# A Nanobody on a Nocardiopsis Ig-like Domain: Side Chains and Their Partners

The target is an Ig-like domain-containing protein from Nocardiopsis.

Target sequence: MKHKRSTFLTTALAAAATAALLHAQPAWADTSCLSVPTDPALSASGTHVSAGARNGCGALTVLWLVRLATPTQPRTIQERALPAGTEGTVHVDCRRTGTHSYQAVVWDPNMMFNRTSSTVTLTC

Starting nanobody, numbered sequentially: QVQLQESGGGLVQAGGSLRLSCAASAAIFSNSFMGWYRQAPGKERAAAAAAFFFGLTWAADSVKGRFTISRDNAKNTVYLQMNSLKPEDTAVYYCAAPNISTGGYPYWGQGTQVTVSS

Here is the predicted structure of the unmutated complex.
Amino acid sequence: MKHKRSTFLTTALAAAATAALLHAQPAWADTSCLSVPTDPALSASGTHVSAGARNGCGALTVLWLVRLATPTQPRTIQERALPAGTEGTVHVDCRRTGTHSYQAVVWDPNMMFNRTSSTVTLTC
Amino acid sequence: QVQLQESGGGLVQAGGSLRLSCAASAAIFSNSFMGWYRQAPGKERAAAAAAFFFGLTWAADSVKGRFTISRDNAKNTVYLQMNSLKPEDTAVYYCAAPNISTGGYPYWGQGTQVTVSS
Repeated sequence: MKHKRSTFLTTALAAAATAALLHAQPAWADTSCLSVPTDPALSASGTHVSAGARNGCGALTVLWLVRLATPTQPRTIQERALPAGTEGTVHVDCRRTGTHSYQAVVWDPNMMFNRTSSTVTLTC
Repeated sequence: QVQLQESGGGLVQAGGSLRLSCAASAAIFSNSFMGWYRQAPGKERAAAAAAFFFGLTWAADSVKGRFTISRDNAKNTVYLQMNSLKPEDTAVYYCAAPNISTGGYPYWGQGTQVTVSS
């Protein structure tokens, strides 16, 4: 293991983990101030993908909307700052983009922990 | 392979200024926010400042008004400008970026020492 020299890699096979391991973060990881983001969903008109989250933490957090270009290459496609004690949503125009998989992620202020939605496949 | 590399630390007098740099690989730098974290001796690592995807920035209350984070997209580099330095700013400063792969641990640099003398 080369992590002793240069990186703080978690060699736990979480890198090979599915979205289920993200939802199963250890109880000792204190993400209780973050909501689980809502699953990404199409707007009523079918023109946008949106997701929401609530920040119960004492500092600014960040809500992402992520599109999975491949199962191993997520790409953040929208970002919103959530001030302490607030809630909010991210939206992205998806017209004519076809079928993609999406996940919402909210990060704690230290970038050590997150909460994630389910990964959903949506056709826009 | 080193994916984040800090530089610019050193010894500086209280009240002085220092500029830290963090060079990132293109893969890490694009589509992500980046942050600076610090760890003083005997203390937990704590977030100091972050630069978000579309230019929003954040700084911890202890450094707000004194530290400014910025990005140079041409060089895949994030900077931390530290002004009005105090002895309590003495720490190892780490650059970090989110790893948005499933279950991924954040990317961390190796750190650069900042020492502020009275």

The structures and effects described here were computed with a structural model, not measured; they are likely, but remain unverified.

## Where CDR1 borders CDR2

As far as binding the target goes, G35R/L56M was predicted to be detrimental, so the starting design remained the baseline. G35 sits in CDR1 and L56 in CDR2, and neither had a steady contact with the target. With both mutations in place, the model gave no dependable placement for either new side chain. Arginine puts a long, charged chain where glycine had none, which may have been hard to accommodate, but the pair was tested together and the harm cannot be assigned to one member.

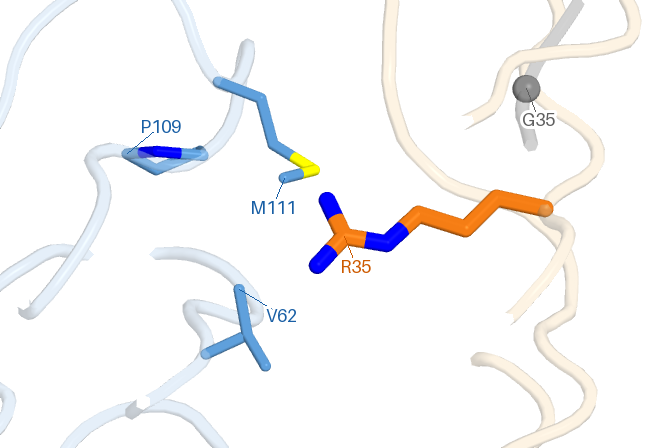
G35R in CDR1, with the old side chain in gray, the new one in orange and target residues V62, P109 and M111 in blue. Only one of the repeated predictions is pictured each time, with dashes for its possible hydrogen bonds; the description keeps to bonds found in a majority of the models.

## Across CDR3 and CDR2

Carrying P98L/G103N, both in CDR3, the complex with the target was predicted to be about as stable as the baseline, which was kept. P98 had lain against target W64, W107 and M111; L98 kept W107 and M111 but gave up W64. Residue 103 had no steady contact as glycine or as asparagine. The pose shifted, with binder F53 gaining target T76 and binder Y105 losing target M112. One hydrophobic residue replaced another at 98, which may be why little changed.

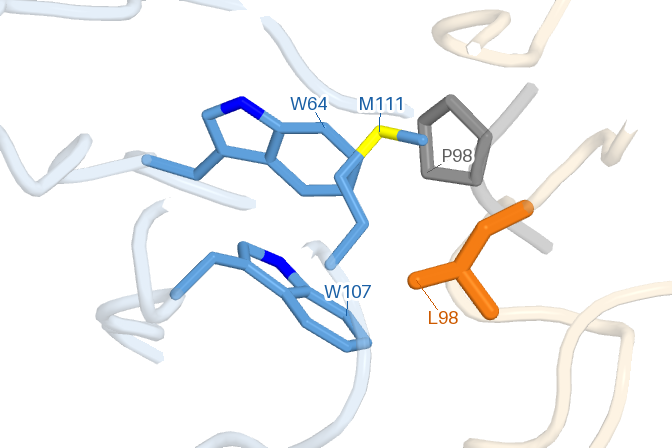
P98L in CDR3, beside target W64, W107 and M111.

Set against the baseline, F54I/P98K was predicted to be far worse, and it was not carried forward. F54, in CDR2, had only grazed target Q78 and E79, while P98 had its hydrophobic contacts with target W64, W107 and M111. Neither I54 nor K98 could be placed reliably. Without a trustworthy pose, the contacts cannot show why the variant failed, or which mutation was responsible.

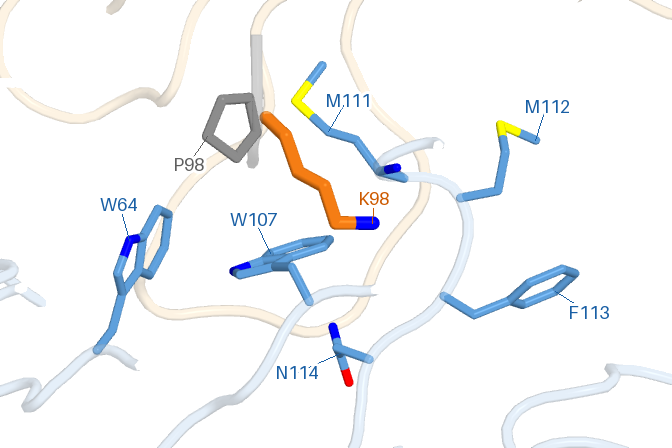
P98K laid onto the earlier design's pose, near target W64, W107, M111, M112, F113 and N114.

With F53K/I100Y, binding was predicted to come out about equal to the baseline, which stayed in place. In CDR2, F53 had rested on target E79 and formed a backbone hydrogen bond to it. K53 kept that bond, and its side chain added one to the backbone of target T76. In CDR3, I100 had touched target W64, P74 and R75; Y100 exchanged R75 for V105 and W107 and hydrogen-bonded to Q103. The pose moved as well. These polar gains may have been offset by the cost of burying polar groups.

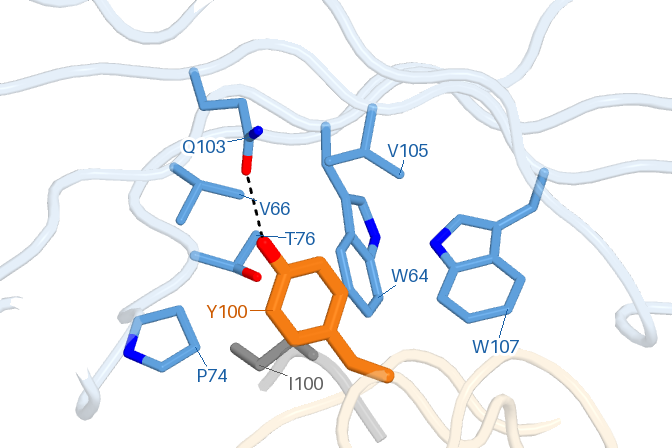
I100Y in CDR3, among target W64, V66, P74, T76, Q103, V105 and W107.

For F53K alone, binding to the target was predicted to hold steady, and the baseline did not change. The contacts matched those of the double variant: K53 retained the backbone hydrogen bond to target E79, and its side chain bonded to the backbone of target T76, while phenylalanine's packing against E79 disappeared. The new bond may simply have compensated for the lost packing. Since F53K behaved alike with and without I100Y, tyrosine at 100 seems to have added little.

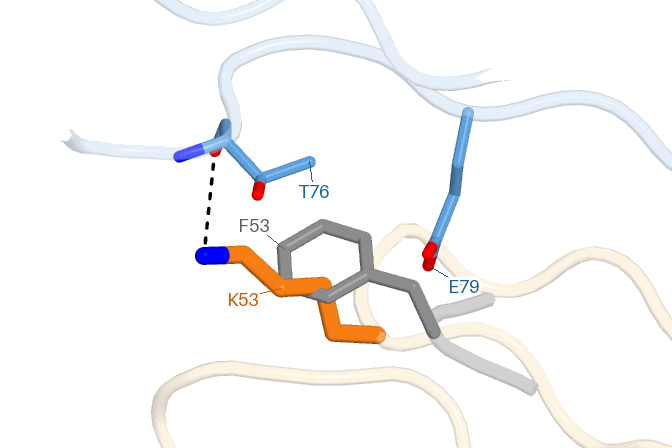
F53K in CDR2, facing target T76 and E79.

The F54S variant's engagement with the target likely remained steady, and the baseline was retained. Where F54 had made only slight contact with target Q78 and E79, S54 settled against E79 and hydrogen-bonded to it, a natural pairing of a small polar side chain with a charged one. The pose shifted around this change. Binder Y37 moved from packing against target M111 to packing against M112, while hydrogen-bonding to the backbone of M111. Binder F52 gained M111, and Y105 lost M112. The mixture of gains and losses is consistent with a level result.

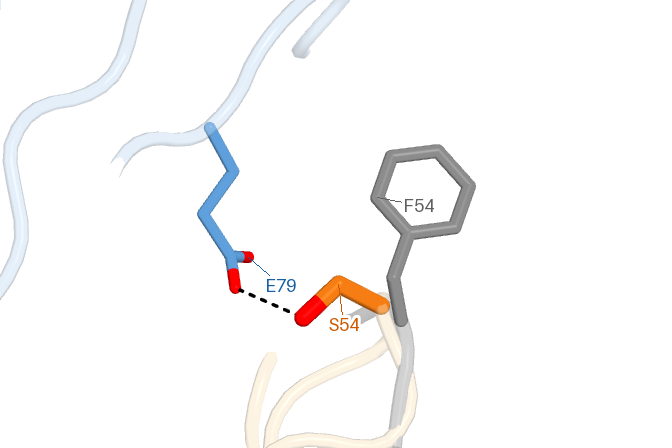
F54S in CDR2, with the old binder laid onto the new pose, near target E79.

As far as binding the target goes, G103F was predicted to be about neutral, leaving the baseline as it was. G103, in CDR3, had no steady partner. F103 found many: it lay against target W64, V66, P74, V105 and W107, and its backbone hydrogen-bonded to N114. The pose shifted too, and binder Y105 let go of target M112. So much new aromatic contact might have been expected to help; the listed contacts do not explain why it did not.

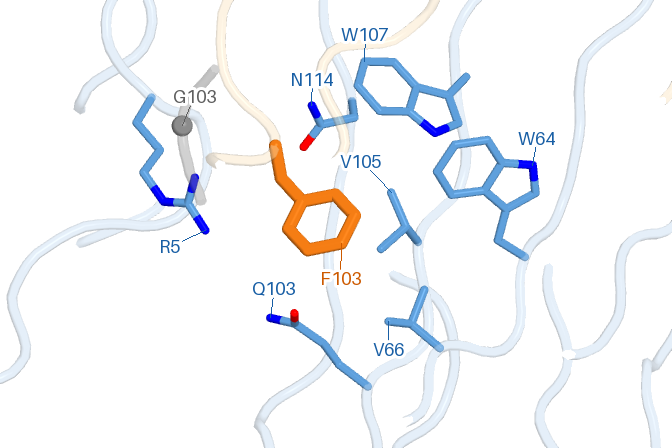
G103F in CDR3, near target R5, W64, V66, Q103, V105, W107 and N114.

## CDR1, CDR2 and the target's tryptophans

Carrying F33P/L56V, the complex with the target was predicted to be far more stable than the baseline, and both mutations were carried forward. In CDR1, F33 had contacted target W64 and M111; P33 held both and added W107. In CDR2, L56 had touched nothing steadily, whereas V56 lay against target V62, E79 and A81 and made a backbone hydrogen bond to E79. The pose shifted: binder Y37 reached target M112, A47 reached N110 and F52 reached W64, while P98 left W64 and Y105 left M112. Compact hydrophobic side chains may suit this surface, though the pair does not show how much each contributed.

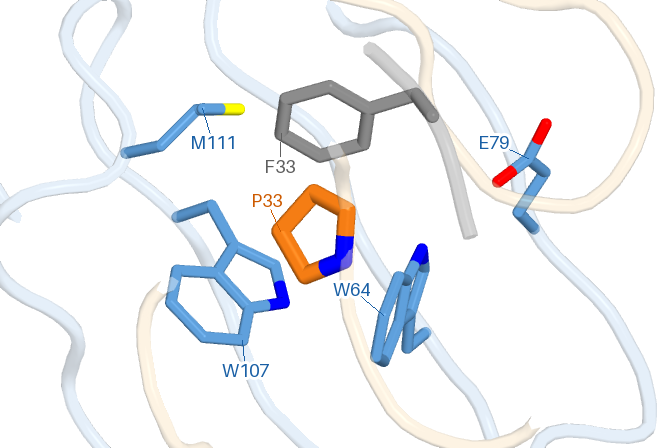
F33P in CDR1, with target W64, E79, W107 and M111.

Set against this new baseline, F52M/Y105R was predicted to be worse, and neither mutation was kept. F52, in CDR2, lay against target V62, W64, W107 and M111, and M52 touched the same four. Y105, in CDR3, had only brushed target H3, and R105 had no steady contact. The losses came from neighbors after a shift in pose: binder G55 lost its backbone hydrogen bond to target E79, V56 lost V62 and W58 lost L60. Methionine lacks phenylalanine's aromatic ring, which may have mattered, but Y105R could also have contributed.

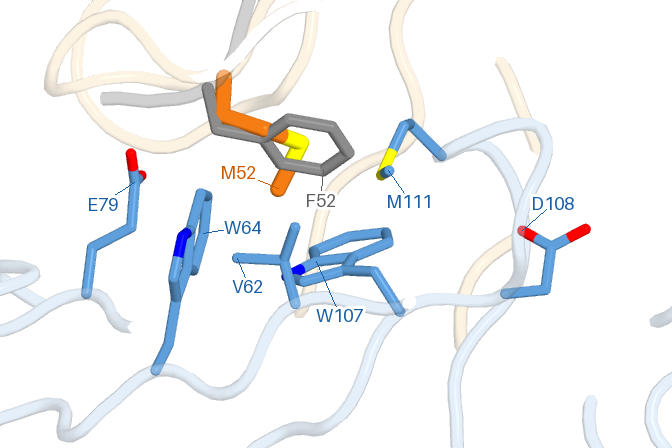
F52M in CDR2, among target V62, W64, E79, W107, D108 and M111.

## The far end of CDR3

With P106L, binding was predicted to come out stronger than for the baseline, and L106 was carried forward. In the baseline, P106 rested on target M112 alone. L106 covered both M111 and M112, although the pose shifted and binder Y37 lost its contact with M112. Leucine's larger, flexible hydrophobic side chain probably suits the two methionines better than proline does.

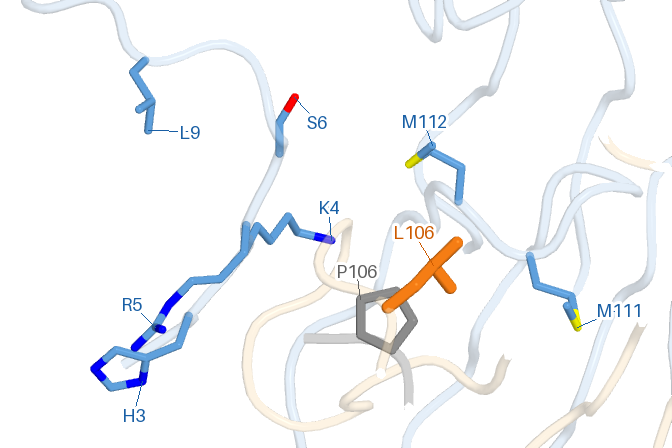
P106L in CDR3, near target H3, K4, R5, S6, L9, M111 and M112.

## CDR2 against strand and loop

For F52V, binding to the target was predicted to be far lower, so F52 stayed in the baseline. This CDR2 phenylalanine had been in contact with target V62, W64, W107, P109 and M111, a wide hydrophobic group that includes two tryptophans. The model found no reliable position for V52. Valine is much smaller and has no aromatic ring, so it probably could not fill the space that phenylalanine had occupied.

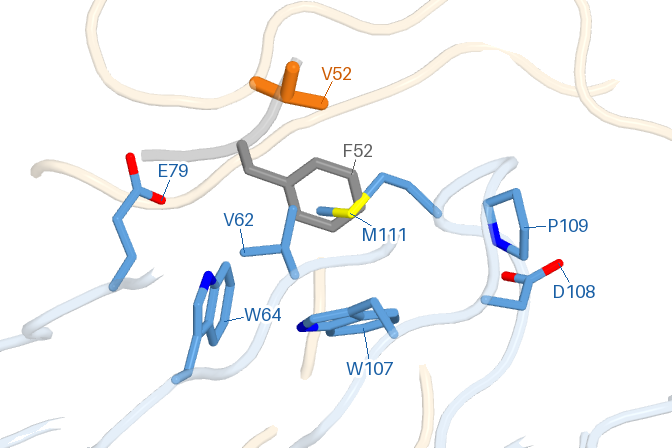
F52V in CDR2, among target V62, W64, E79, W107, D108, P109 and M111.

The W58I variant's engagement with the target likely faded by a large margin, and W58 was retained. W58 sits near the end of CDR2, against target L60 and P109, and I58 touched the same two residues. Around it, binder F52 lost target P109, and F53 lost W64 and T76, while Y37 gained M112 and I100 gained W64. Isoleucine is smaller than tryptophan and not aromatic, so it may have supported this edge of the interface less well even with the same partners.

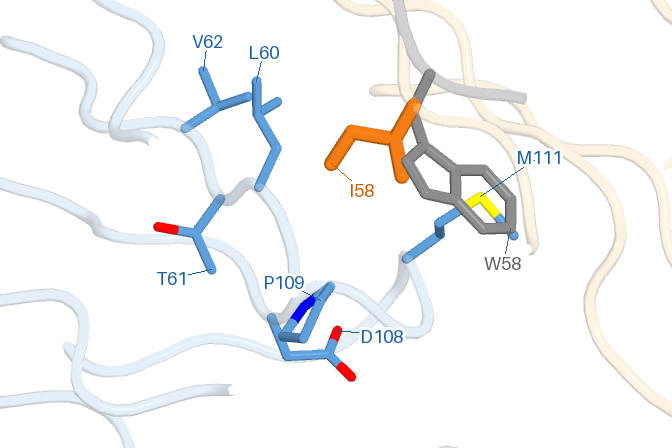
W58I in CDR2, near target L60, T61, V62, D108, P109 and M111.

## Return to the loop tips

As far as binding the target goes, P98R was predicted to be about neutral, and the baseline kept its proline. P98, in CDR3, now lay against target W107 and M111. R98 contacted W107 and M112, and its side chain hydrogen-bonded to the backbone of M111 and M112. Elsewhere, binder Y37 gained target M112, W58 gained N110 and I100 gained W64. The new bonds may have paid for placing a charge beside hydrophobic residues. Positive charge at 98 was therefore not ruinous in itself.

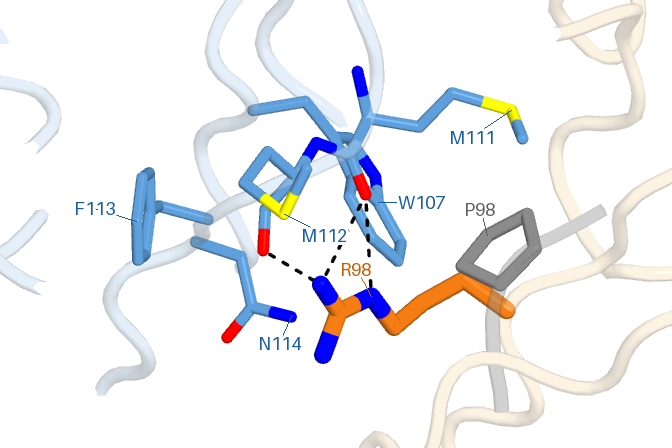
P98R in CDR3, near target W107, M111, M112, F113 and N114.

Carrying F53L, the complex with the target was predicted to be more stable than the baseline, and L53 was carried forward. Both side chains, in the middle of CDR2, lay against target W64 and T76, and both residues made the backbone hydrogen bond to E79. Binder I100 gained target W64, but N31 lost P74, G55 lost its backbone bond to E79 and V56 lost V62. On balance these contacts do not explain the improvement; leucine kept the hydrophobic character with less bulk.

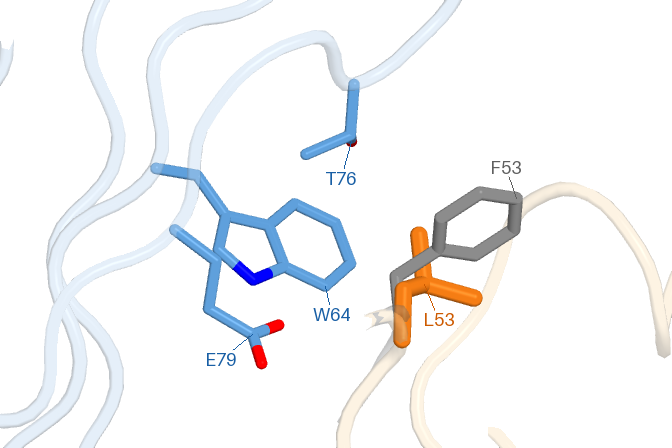
F53L in CDR2, facing target W64, T76 and E79.

Set against the baseline, G55T was predicted to be worse, and G55 was kept. This CDR2 glycine only skimmed target E79, while T55 made a backbone hydrogen bond to it. Binder F52 also gained target M111, and V56 gained V62. Every listed change was a gain, so the contacts do not account for the loss. Threonine's added bulk in a tight loop is one possible cause.

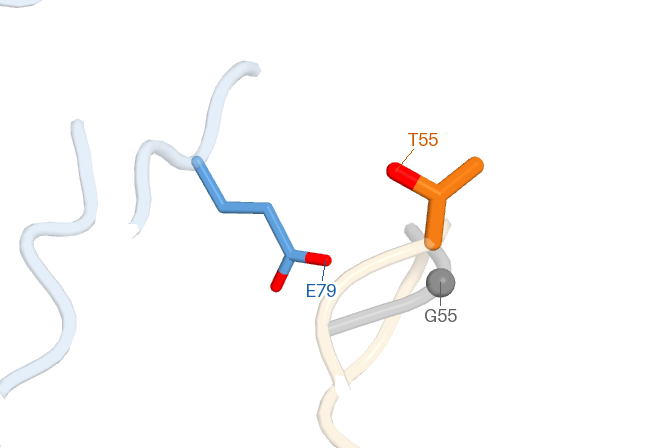
G55T in CDR2, beside target E79.

With P98S/N99T, binding was predicted to come out stronger than for the baseline, and both CDR3 mutations were carried forward. S98 kept proline's contacts with target W107 and M111 and added a side-chain hydrogen bond to the backbone of M111. N99 had no steady partner; T99 lightly touched W107 and N114. Nearby, binder I100 gained target V66 and V105 but lost W107, and V56 gained V62. A small polar residue at 98 can both fit and bond here, which may have helped, but the two mutations were not separated.

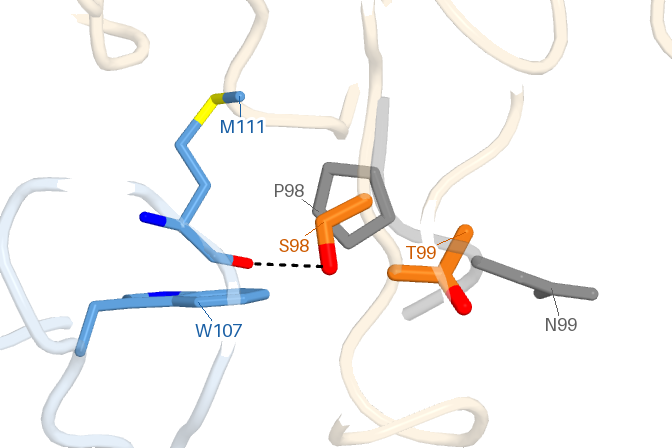
P98S/N99T in CDR3, near target W107 and M111.

For P33F, binding to the target was predicted to be far lower, so P33 stayed. This mutation put the original CDR1 phenylalanine back into the improved design. P33 had touched target W64, W107 and M111; F33 kept the tryptophans but lost M111. The pose shifted, and binder N31 lost its contact with target R75 and its hydrogen bond to T76, while A50 lost M111. Binder I100 gained W107. The bulkier ring probably disturbed the neighboring contacts.

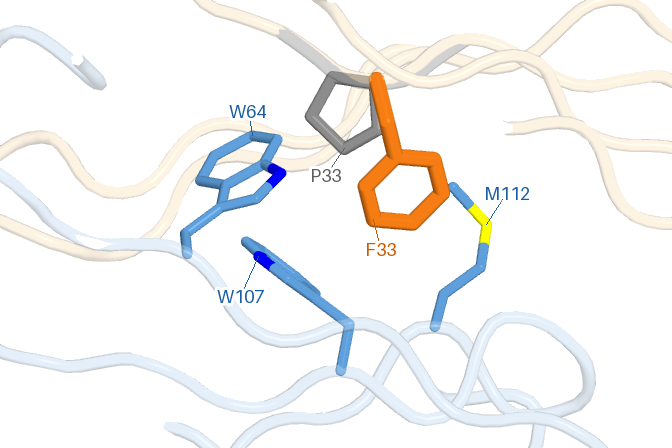
P33F in CDR1, with the old binder laid onto the new pose, near target W64, W107 and M112.

## The best design and what this target wants

The best design carried F33P, F53L, L56V, P98S, N99T and P106L, and was predicted to bind far better than the start.

Final nanobody: QVQLQESGGGLVQAGGSLRLSCAASAAIFSNSPMGWYRQAPGKERAAAAAAFLFGVTWAADSVKGRFTISRDNAKNTVYLQMNSLKPEDTAVYYCAASTISTGGYLYWGQGTQVTVSS

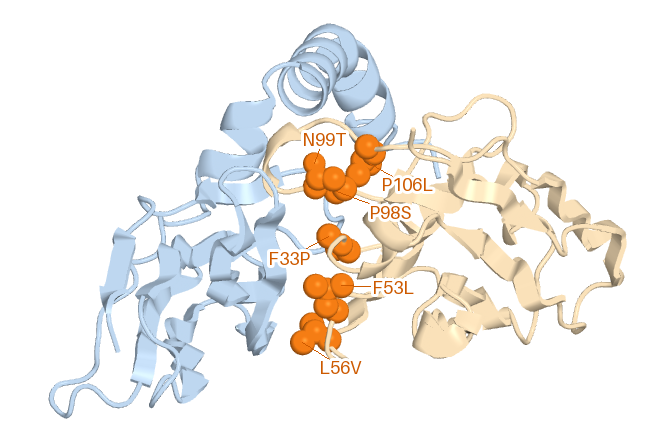
The whole final complex, with the target in pale blue, the binder in pale orange and the side chains that differ from the start as orange spheres.

The predictions favor a binder that covers the target's hydrophobic surface, chiefly W64, W107, M111 and M112, while its CDR2 backbone hydrogen-bonds to target E79.

In CDR2, position 52 wants phenylalanine: valine was predicted to be far worse, and methionine worse, though alongside Y105R. Position 58 wants tryptophan rather than isoleucine. Position 53 favored leucine over phenylalanine, while lysine, tried in the starting design, was merely tolerated. Valine at 56 belonged to a strongly favored pair and gained contacts of its own. Glycine at 55 is better left alone. Position 54 accepted serine without clear gain.

In CDR1, position 33 wants the compact proline; putting phenylalanine back was predicted to be very costly. In CDR3, leucine at 106 suits the methionines, and isoleucine at 100 fits among target W64, V66, P74 and V105. Serine at 98 looks promising, with the credit shared with N99T. Leucine and arginine there brought no clear change, and lysine failed only in company with F54I.

What to avoid, on these predictions, is trimming the large aromatics at 52 and 58, adding bulk at 33 or 55, and counting contacts as proof of gain: phenylalanine at 103 made many and changed little.